The binder covers a largely helical surface of its target, a bacterial DNA polymerase beta domain protein region, along with neighboring strands and loops. Charged and nonpolar side chains share this surface.

Target sequence: MSVPTAPEAIPSLFAREVRKRLGAHLKELRLFGSRARGDARVNSDYDMLVIVDARSPEIRATILDIEVDLIARYGVLVTSLVRSEAEWEQRQGTPLALNIEREGRRL

The binder is an antibody Fv, which starts as: VH: QVQLVQSGAEVKKPGASVKVSCKASGYTFTKYYIEWVRQAPRQGLEWMGEILPPANFIRLNQKFKDRVTMTRDTSTSTVYMELSSLRSEDTAVYYCARFDRARFELYWGQGTLVTVSS VL: DIVMTQTPLSLSVTPGQPASISCRSSQSLEEFKPGDGLYWYLHKPGQPPQLLIYEVSKRASGVPDRFSGSGSGTDFTLKISRVEAEDVGVYYCMQSAHFPPTFGGGTKVEIK

Folding the sequences together gives this model.
């Protein structure tokens, strides 16, 4: 069963919705993984880094609502790694963080 | 209040299939994954798969991929899990669950005992 | 698939005494995603499993503070500071850092 084509690139749509709904809580957005590297298949998911001032159930719920809406409307899986600024700083130097710094694309 | 109500216990012979229903109420059916987990007496808990109803988006444990079908009916807010080619080791209680990944709140169905015996 | 190994297989504990359950994964669980990580469940006879701990160490809503989780990498621990009668059941660790989610074999906790 086919789904409608999104009106713009999925990372741009995700970024716009996250900025709108999180406002000042949002500090940074990056695309990473195969979609950022350019070696994704058509069905590859989108891996997002979402940096916020502080994690909360409300922020997590907001991001998950956006992710669910994208899969429901367009059949695309977006998976977010949500970190506070402090948590992200603490994780610098890990293999995942190094890969995101090397290949991630700021949105 | 969130409720998941499952179909009743089943007794099956090896080689048969079973289809367990899970009817959801008390929340927006299309906003949450429904998970399927079984509990076997000797093998404990196993995650079988999940479905996100609006997109019919399904991920399955590869162990069961060839024998499990998951479907949903959005008009009745019901998901179904069908396990085919039953074996005696498939005897278990089968649970559906809704997991709120934002709040880490978990709501279970009451469980469905499936007994496979010759 | 990631194998989760729990020890001990069973515990018999005097009420009020501590209990400790170990869980070891066949691969590191150091990936952090929303909803991913290491979980602990309690399964009591006749009831569905109950979530106790998520993200290694965070207590689920309504779970008493006598339950605590810790660990990193491949080694994880659930501690009960003072075991009470209602804590009887089988405890499972579960990982969701790698697909598919997998459970440990369980640890049965009984009261003496």
């Amino acid at each position: 069963m086919s789904v409608p084509t999104a009106p713009e690139a999925i990372p741009s749509l995700f970024a716009r919705e996250v900025r709108k709904r999180l406002g000042a809580h949002l500090k940074e957005l990056r695309l990473f993984g195969s979609r950022a590297r350019g070696d994704a298949r058509v069905n590859s998911d989108y891996d997002m880094l979402v940096i916020v001032d502080a994690r909360s159930p409300e922020i997590r719920a907001t991001i998950l609502d956006i992710e669910v809406d994208l899969i429901a409307r367009y059949g695309v899986l977006v998976t977010s790694l949500v970190r506070s600024e402090a948590e992200w700083e603490q994780r610098q130097g890990t293999p995942l963080a190094l890969n995101i710094e090397r290949e991630g694309r700021r949105l | 209040q969130v409720q998941l109500v499952q179909s009743g216990a089943e007794v099956k012979k090896p080689g048969a299939s079973v289809k367990v229903s899970c009817k959801a109420s008390g929340y927006t059916f299309t906003k949450y994954y429904i998970e399927w987990v079984r509990q076997a007496p000797r093998q404990g808990l196993e995650w079988m798969g999940e479905i996100l109803p609006p997109a019919n988006f399904i991920r399955l444990n590869q162990k069961f991929k060839d024998r499990v079908t998951m479907t949903r009916d959005t008009s009745t807010s019901t998901v179904y899990m069908e396990l085919s080619s039953l074996r005696s080791e498939d005897t278990a209680v089968y649970y559906c669950a809704r997991f709120d990944r934002a709040r880490f709140e978990l709501y279970w169905g009451q469980g469905t005992l499936v007994t496979v015996s010759s | 698939d990631i194998v989760m190994t729990q020890t001990p297989l069973s515990l018999s504990v005097t009420p009020g005494q501590p209990a400790s359950i170990s869980c070891r994964s066949s691969q590191s669980l150091e990936e952090f995603k929303p909803g991913d990580g290491l979980y602990w469940y309690l399964h009591k006879p006749g009831q569905p499993p109950q979530l106790l701990i998520y993200e290694v160490s965070k207590r689920a809503s309504g779970v008493p503070d006598r339950f605590s989780g810790s660990g990193s990498g491949t080694d994880f621990t659930l501690k009960i500071s003072r075991v009470e009668a209602e804590d009887v059941g089988v405890y499972y660790c579960m990982q969701s850092a790698h697909f598919p989610p997998t459970f440990g074999g369980g640890t049965k906790v009984e009261i003496k």

Binder residues carry HC for the heavy chain or LC for the light chain, and all others belong to the target. Numbering is sequential along each chain. Every structure here is computed, and every verdict on binding is a prediction from scoring a modeled interface, with nothing measured. Each round makes one or more swaps in the template, the best design so far.

## Round 1: HC 52 and 101

What happens when HC Leu52Tyr and HC Arg101Tyr are made together? The variant ranks far worse, and the template stays. HC Leu52, in CDR-H2, rests against Val68 and Ile71 on a target helix, while HC Arg101, in CDR-H3, only grazes Arg60 and Leu64. The variant cannot be placed reliably, and neither swap can be blamed alone.

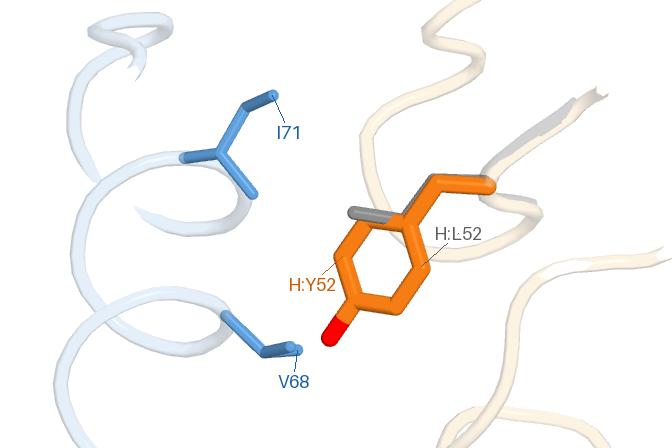
HC Leu52Tyr is overlaid on the template's pose, with the old side chain gray, the new one orange, and target Val68 and Ile71 blue. The close-ups each come from a single predicted structure, whose polar contacts are dashed; the text follows the consensus of the predictions, so the two can differ.

## Round 2: HC 102

How does HC Ala102Trp fare? It is far inferior by the score and is dropped. This CDR-H3 alanine sits against helical Arg60 and Ala61. With tryptophan no dependable pose emerges, which suggests too little room for its rings.

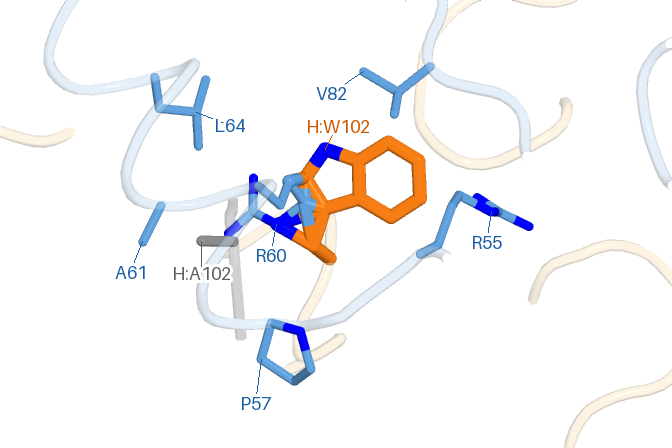
HC Ala102Trp is shown with target residues including Pro57, Arg60, Ala61 and Leu64.

## Round 3: LC 55

What does LC Glu55Met do? The predicted effect is negative, so glutamate stays. From CDR-L2 it forms a salt bridge with Arg55 in a target loop. The variant's pose is uncertain, but neutral methionine cannot supply that charge pairing, a likely cost.

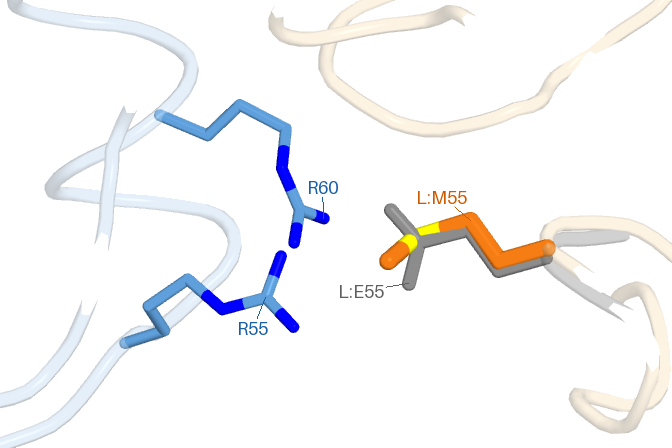
LC Glu55Met is overlaid on the template's pose beside target Arg55 and Arg60.

## Round 4: HC 104

Where does HC Phe104Leu rank? It ranks far worse and is set aside. The CDR-H3 phenylalanine lies against Arg60, whereas the leucine variant has no trustworthy placement. A flat aromatic face may suit arginine better than a branched side chain does.

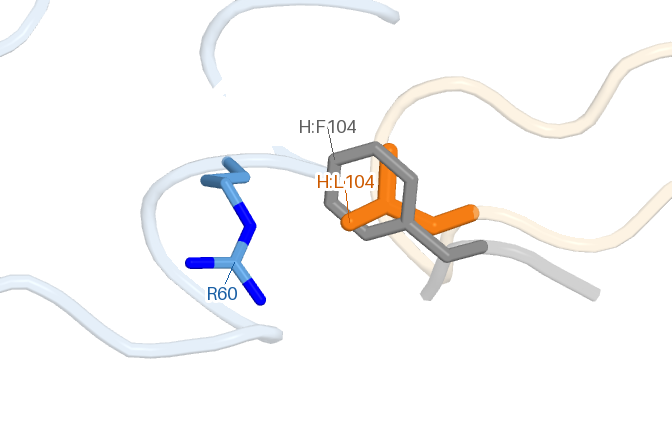
HC Phe104Leu is shown with target Arg60.

## Round 5: HC 31

What follows from HC Lys31Arg? The variant is superior by the score and becomes the template. The CDR-H1 lysine forms a salt bridge with Asp65. Arginine keeps it, bridges to Asp69 as well, hydrogen-bonds to the Asp65 backbone and leans on Val68. Its broad charged tip seems suited to spanning acids a helical turn apart.

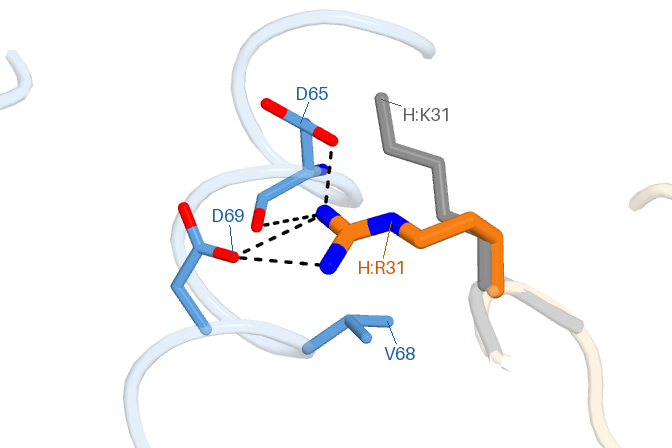
HC Lys31Arg is shown with target Asp65, Val68 and Asp69.

## Round 6: HC 52

How does HC Leu52Phe compare? It ranks far worse, and leucine remains. Its fit against Val68 and Ile71 gives way to an unresolved pose. Since phenylalanine is also nonpolar, size or shape is the probable trouble, consistent with the tyrosine variant in round 1.

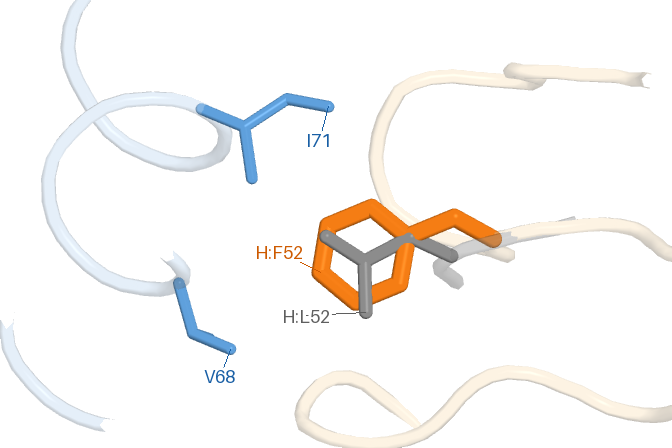
HC Leu52Phe is shown with target Val68 and Ile71.

## Round 7: LC 30

What is the effect of LC Glu30Ala? The predicted effect is strongly negative, and the swap is discarded. This CDR-L1 glutamate only brushes Arg91, and alanine makes no lasting target contact. So small a change in contacts does not explain the large drop.

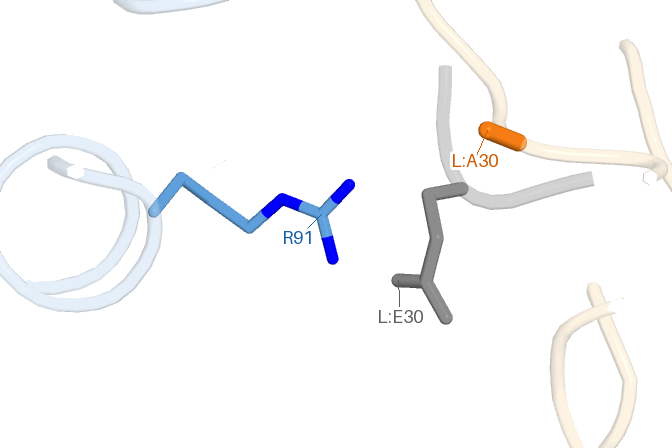
LC Glu30Ala is shown with target Arg91.

## Round 8: HC 101

What comes of HC Arg101Val? By the score it is far inferior, so arginine stays. That arginine scarcely reaches Arg60 and Leu64, yet the valine variant cannot be positioned with confidence. The contacts leave this unexplained, though arginine might support the shape of CDR-H3.

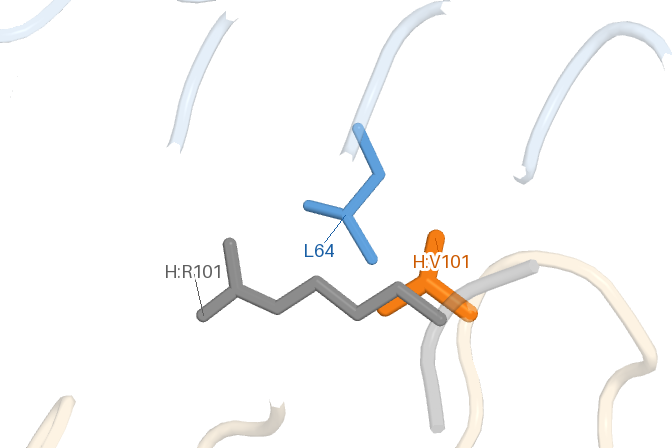
HC Arg101Val is shown with target Leu64.

## Round 9: HC 54

How does HC Pro54Ser fare? It ranks better and joins HC Arg31 in the template. The CDR-H2 proline presses on Ala72, while serine only skims Val68 and Ala72. Lighter contact does not account for the gain; perhaps the loop settles more easily without proline's rigid ring.

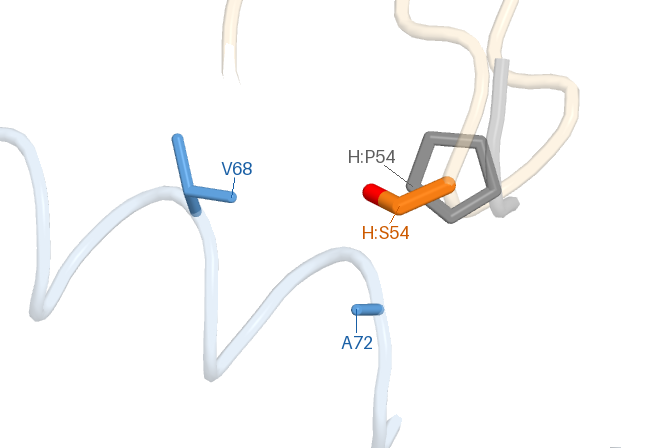
HC Pro54Ser is shown with target Val68 and Ala72.

## Round 10: LC 32

What does LC Phe32Leu do? The ranking is about level, so the template stands. At this stage the CDR-L1 phenylalanine only grazes Leu96, and leucine does likewise. The ring appears to add little.

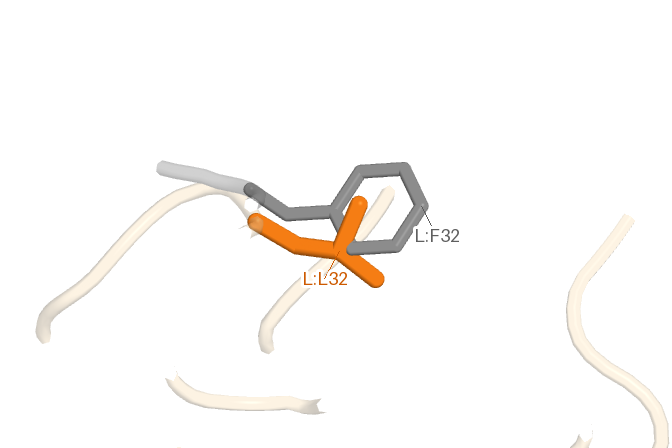
LC Phe32Leu is shown with no target residue near enough to draw.

## Round 11: HC 104

Where does HC Phe104Tyr rank? It roughly ties with the template, which keeps phenylalanine. Both rings lie against Arg60. Set beside the leucine of round 4, this suggests that the aromatic face matters and an added hydroxyl makes little difference.

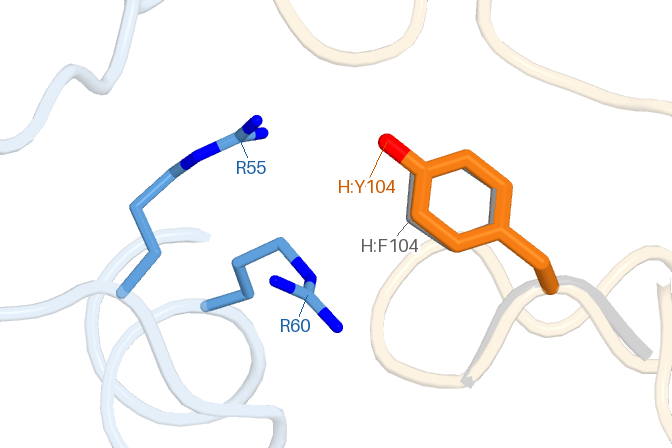
HC Phe104Tyr is shown with target Arg55 and Arg60.

## Round 12: LC 30

What follows from LC Glu30Trp? The predicted effect is about neutral, and glutamate is retained. In the current template it forms a salt bridge with Arg91, which tryptophan trades for a faint touch on Leu96. The bridge thus seems dispensable, and the contacts do not reveal why tryptophan is tolerated when alanine is not.

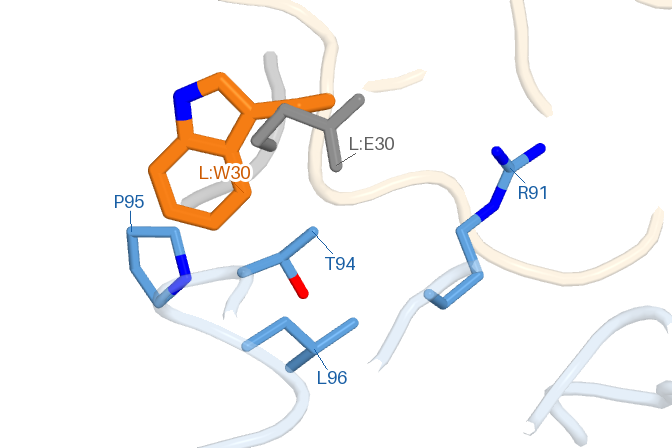
LC Glu30Trp is shown with target Arg91, Thr94, Pro95 and Leu96.

## Round 13: HC 55 and 103

How do HC Ala55Tyr and HC Arg103Leu fare together? The pair ranks far worse, and neither is kept. HC Ala55, in CDR-H2, nestles against Ile71. HC Arg103, in CDR-H3, lies along Pro57 and forms a salt bridge with Glu58. The variant has no reliable pose; crowding, lost charge pairing or both could be responsible.

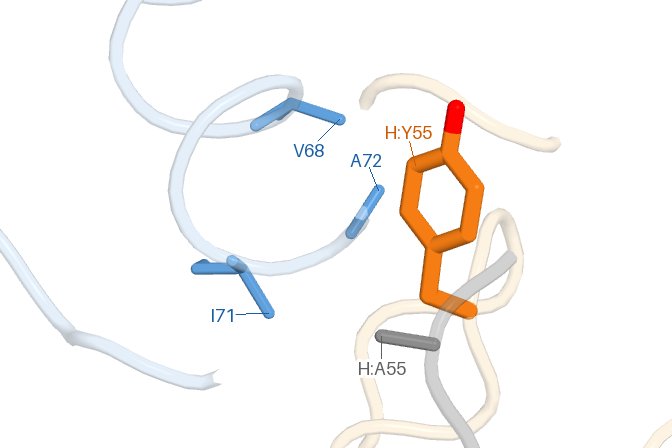
HC Ala55Tyr is shown with target Val68, Ile71 and Ala72.

## Round 14: HC 31 and 33

What happens with HC Arg31Tyr plus HC Tyr33Trp? The result is far inferior by the score, leaving the template unchanged. HC Arg31 engages Asp65, Val68 and Asp69, while its CDR-H1 neighbor HC Tyr33 just reaches Ile71 and Leu77. The variant's placement is uncertain. Losing arginine's salt bridges is a plausible cost, but the bulkier tryptophan may also contribute.

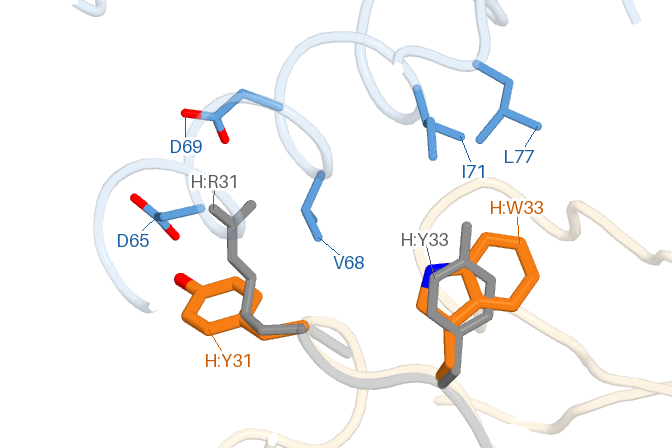
HC Arg31Tyr and HC Tyr33Trp are overlaid on the template's pose with target Asp65, Val68, Asp69, Ile71 and Leu77.

## Round 15: LC 34 and 35

What comes of LC Pro34Asp with LC Gly35Pro? The predicted effect is positive, and both CDR-L1 swaps enter the template. LC Pro34 rests on Leu81, whereas aspartate only brushes Leu81 and Arg83. LC Gly35 has no stable contact, but proline there settles against Leu96.

Nearby, LC Glu30 now meets Pro95, and LC Asp36 gains salt bridges with Arg83 and Arg91. The pair may reshape the loop so that these neighbors face the target, though neither swap can take the credit alone.

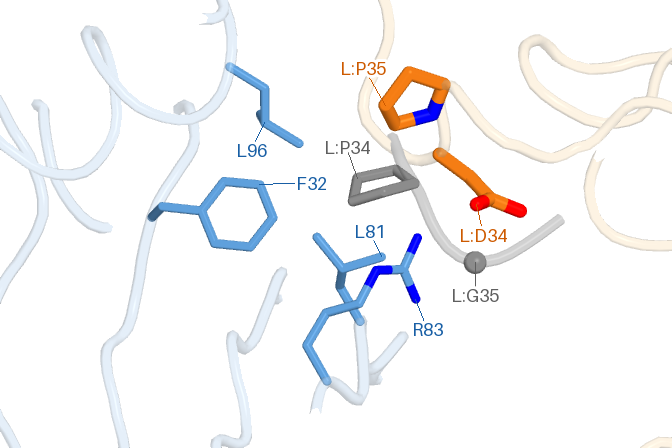
LC Pro34Asp and LC Gly35Pro are shown with target Phe32, Leu81, Arg83 and Leu96.

## Round 16: HC 31 and LC 30

Where does HC Arg31Asn with LC Glu30Tyr rank? It ranks worse, and both swaps are dropped. Asparagine loses arginine's bonds to Asp65 and Asp69, keeping only a light touch on Val68. Tyrosine lies against Thr94, where glutamate meets Pro95. The lost salt bridges are the likelier cause, but the swaps are not tested separately.

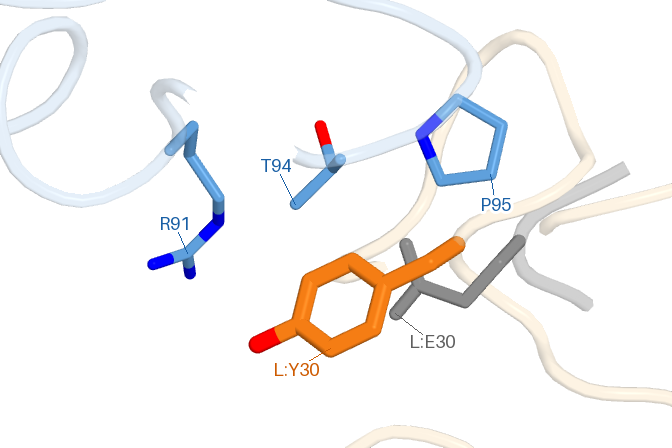
LC Glu30Tyr is shown with target Arg91, Thr94 and Pro95.

## What the target asks of a binder

The best design of the series carries HC Lys31Arg, HC Pro54Ser, LC Pro34Asp and LC Gly35Pro. It ranks far better than the start, and its interface is predicted with confidence.

Its sequence is: VH: QVQLVQSGAEVKKPGASVKVSCKASGYTFTRYYIEWVRQAPRQGLEWMGEILPSANFIRLNQKFKDRVTMTRDTSTSTVYMELSSLRSEDTAVYYCARFDRARFELYWGQGTLVTVSS VL: DIVMTQTPLSLSVTPGQPASISCRSSQSLEEFKDPDGLYWYLHKPGQPPQLLIYEVSKRASGVPDRFSGSGSGTDFTLKISRVEAEDVGVYYCMQSAHFPPTFGGGTKVEIK

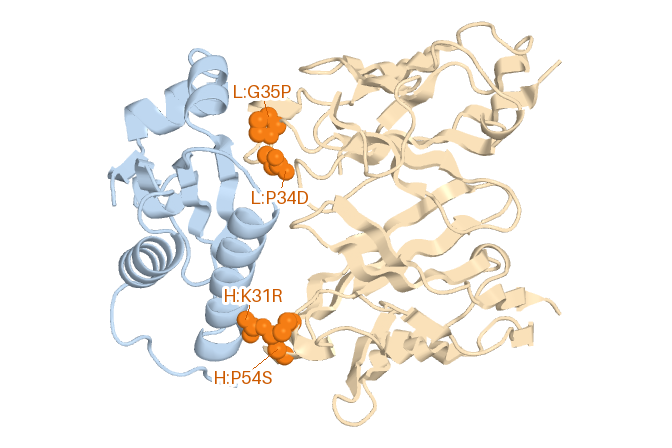
The whole final complex shows the target in pale blue, the binder in pale orange, and side chains that differ from the start as orange spheres.

On the heavy chain, the predictions favor arginine at HC 31, facing Asp65 and Asp69. The nonpolar patch of Val68, Ile71, Ala72 and Leu77 is covered by HC Leu52, HC Ala55 and HC Phe57, with serine preferred to proline at HC 54. Around Arg60, they favor a small residue at HC 102 and an aromatic ring at HC 104. They also favor retaining HC Arg101 and, less certainly, HC Arg103, which pairs with Glu58.

On the light chain, they favor an acid at LC 55 opposite Arg55, and the combination of LC Asp34 and LC Pro35, with which LC Asp36 reaches Arg83 and Arg91. Leucine at LC 32 and tryptophan at LC 30 are tolerated where tried.

The predictions argue against aromatic rings at HC 52, tryptophan at HC 102, valine at HC 101, leucine at HC 104 and alanine at LC 30. They also disfavor removing the charge at LC 55 or, judging from paired swaps, at HC 31.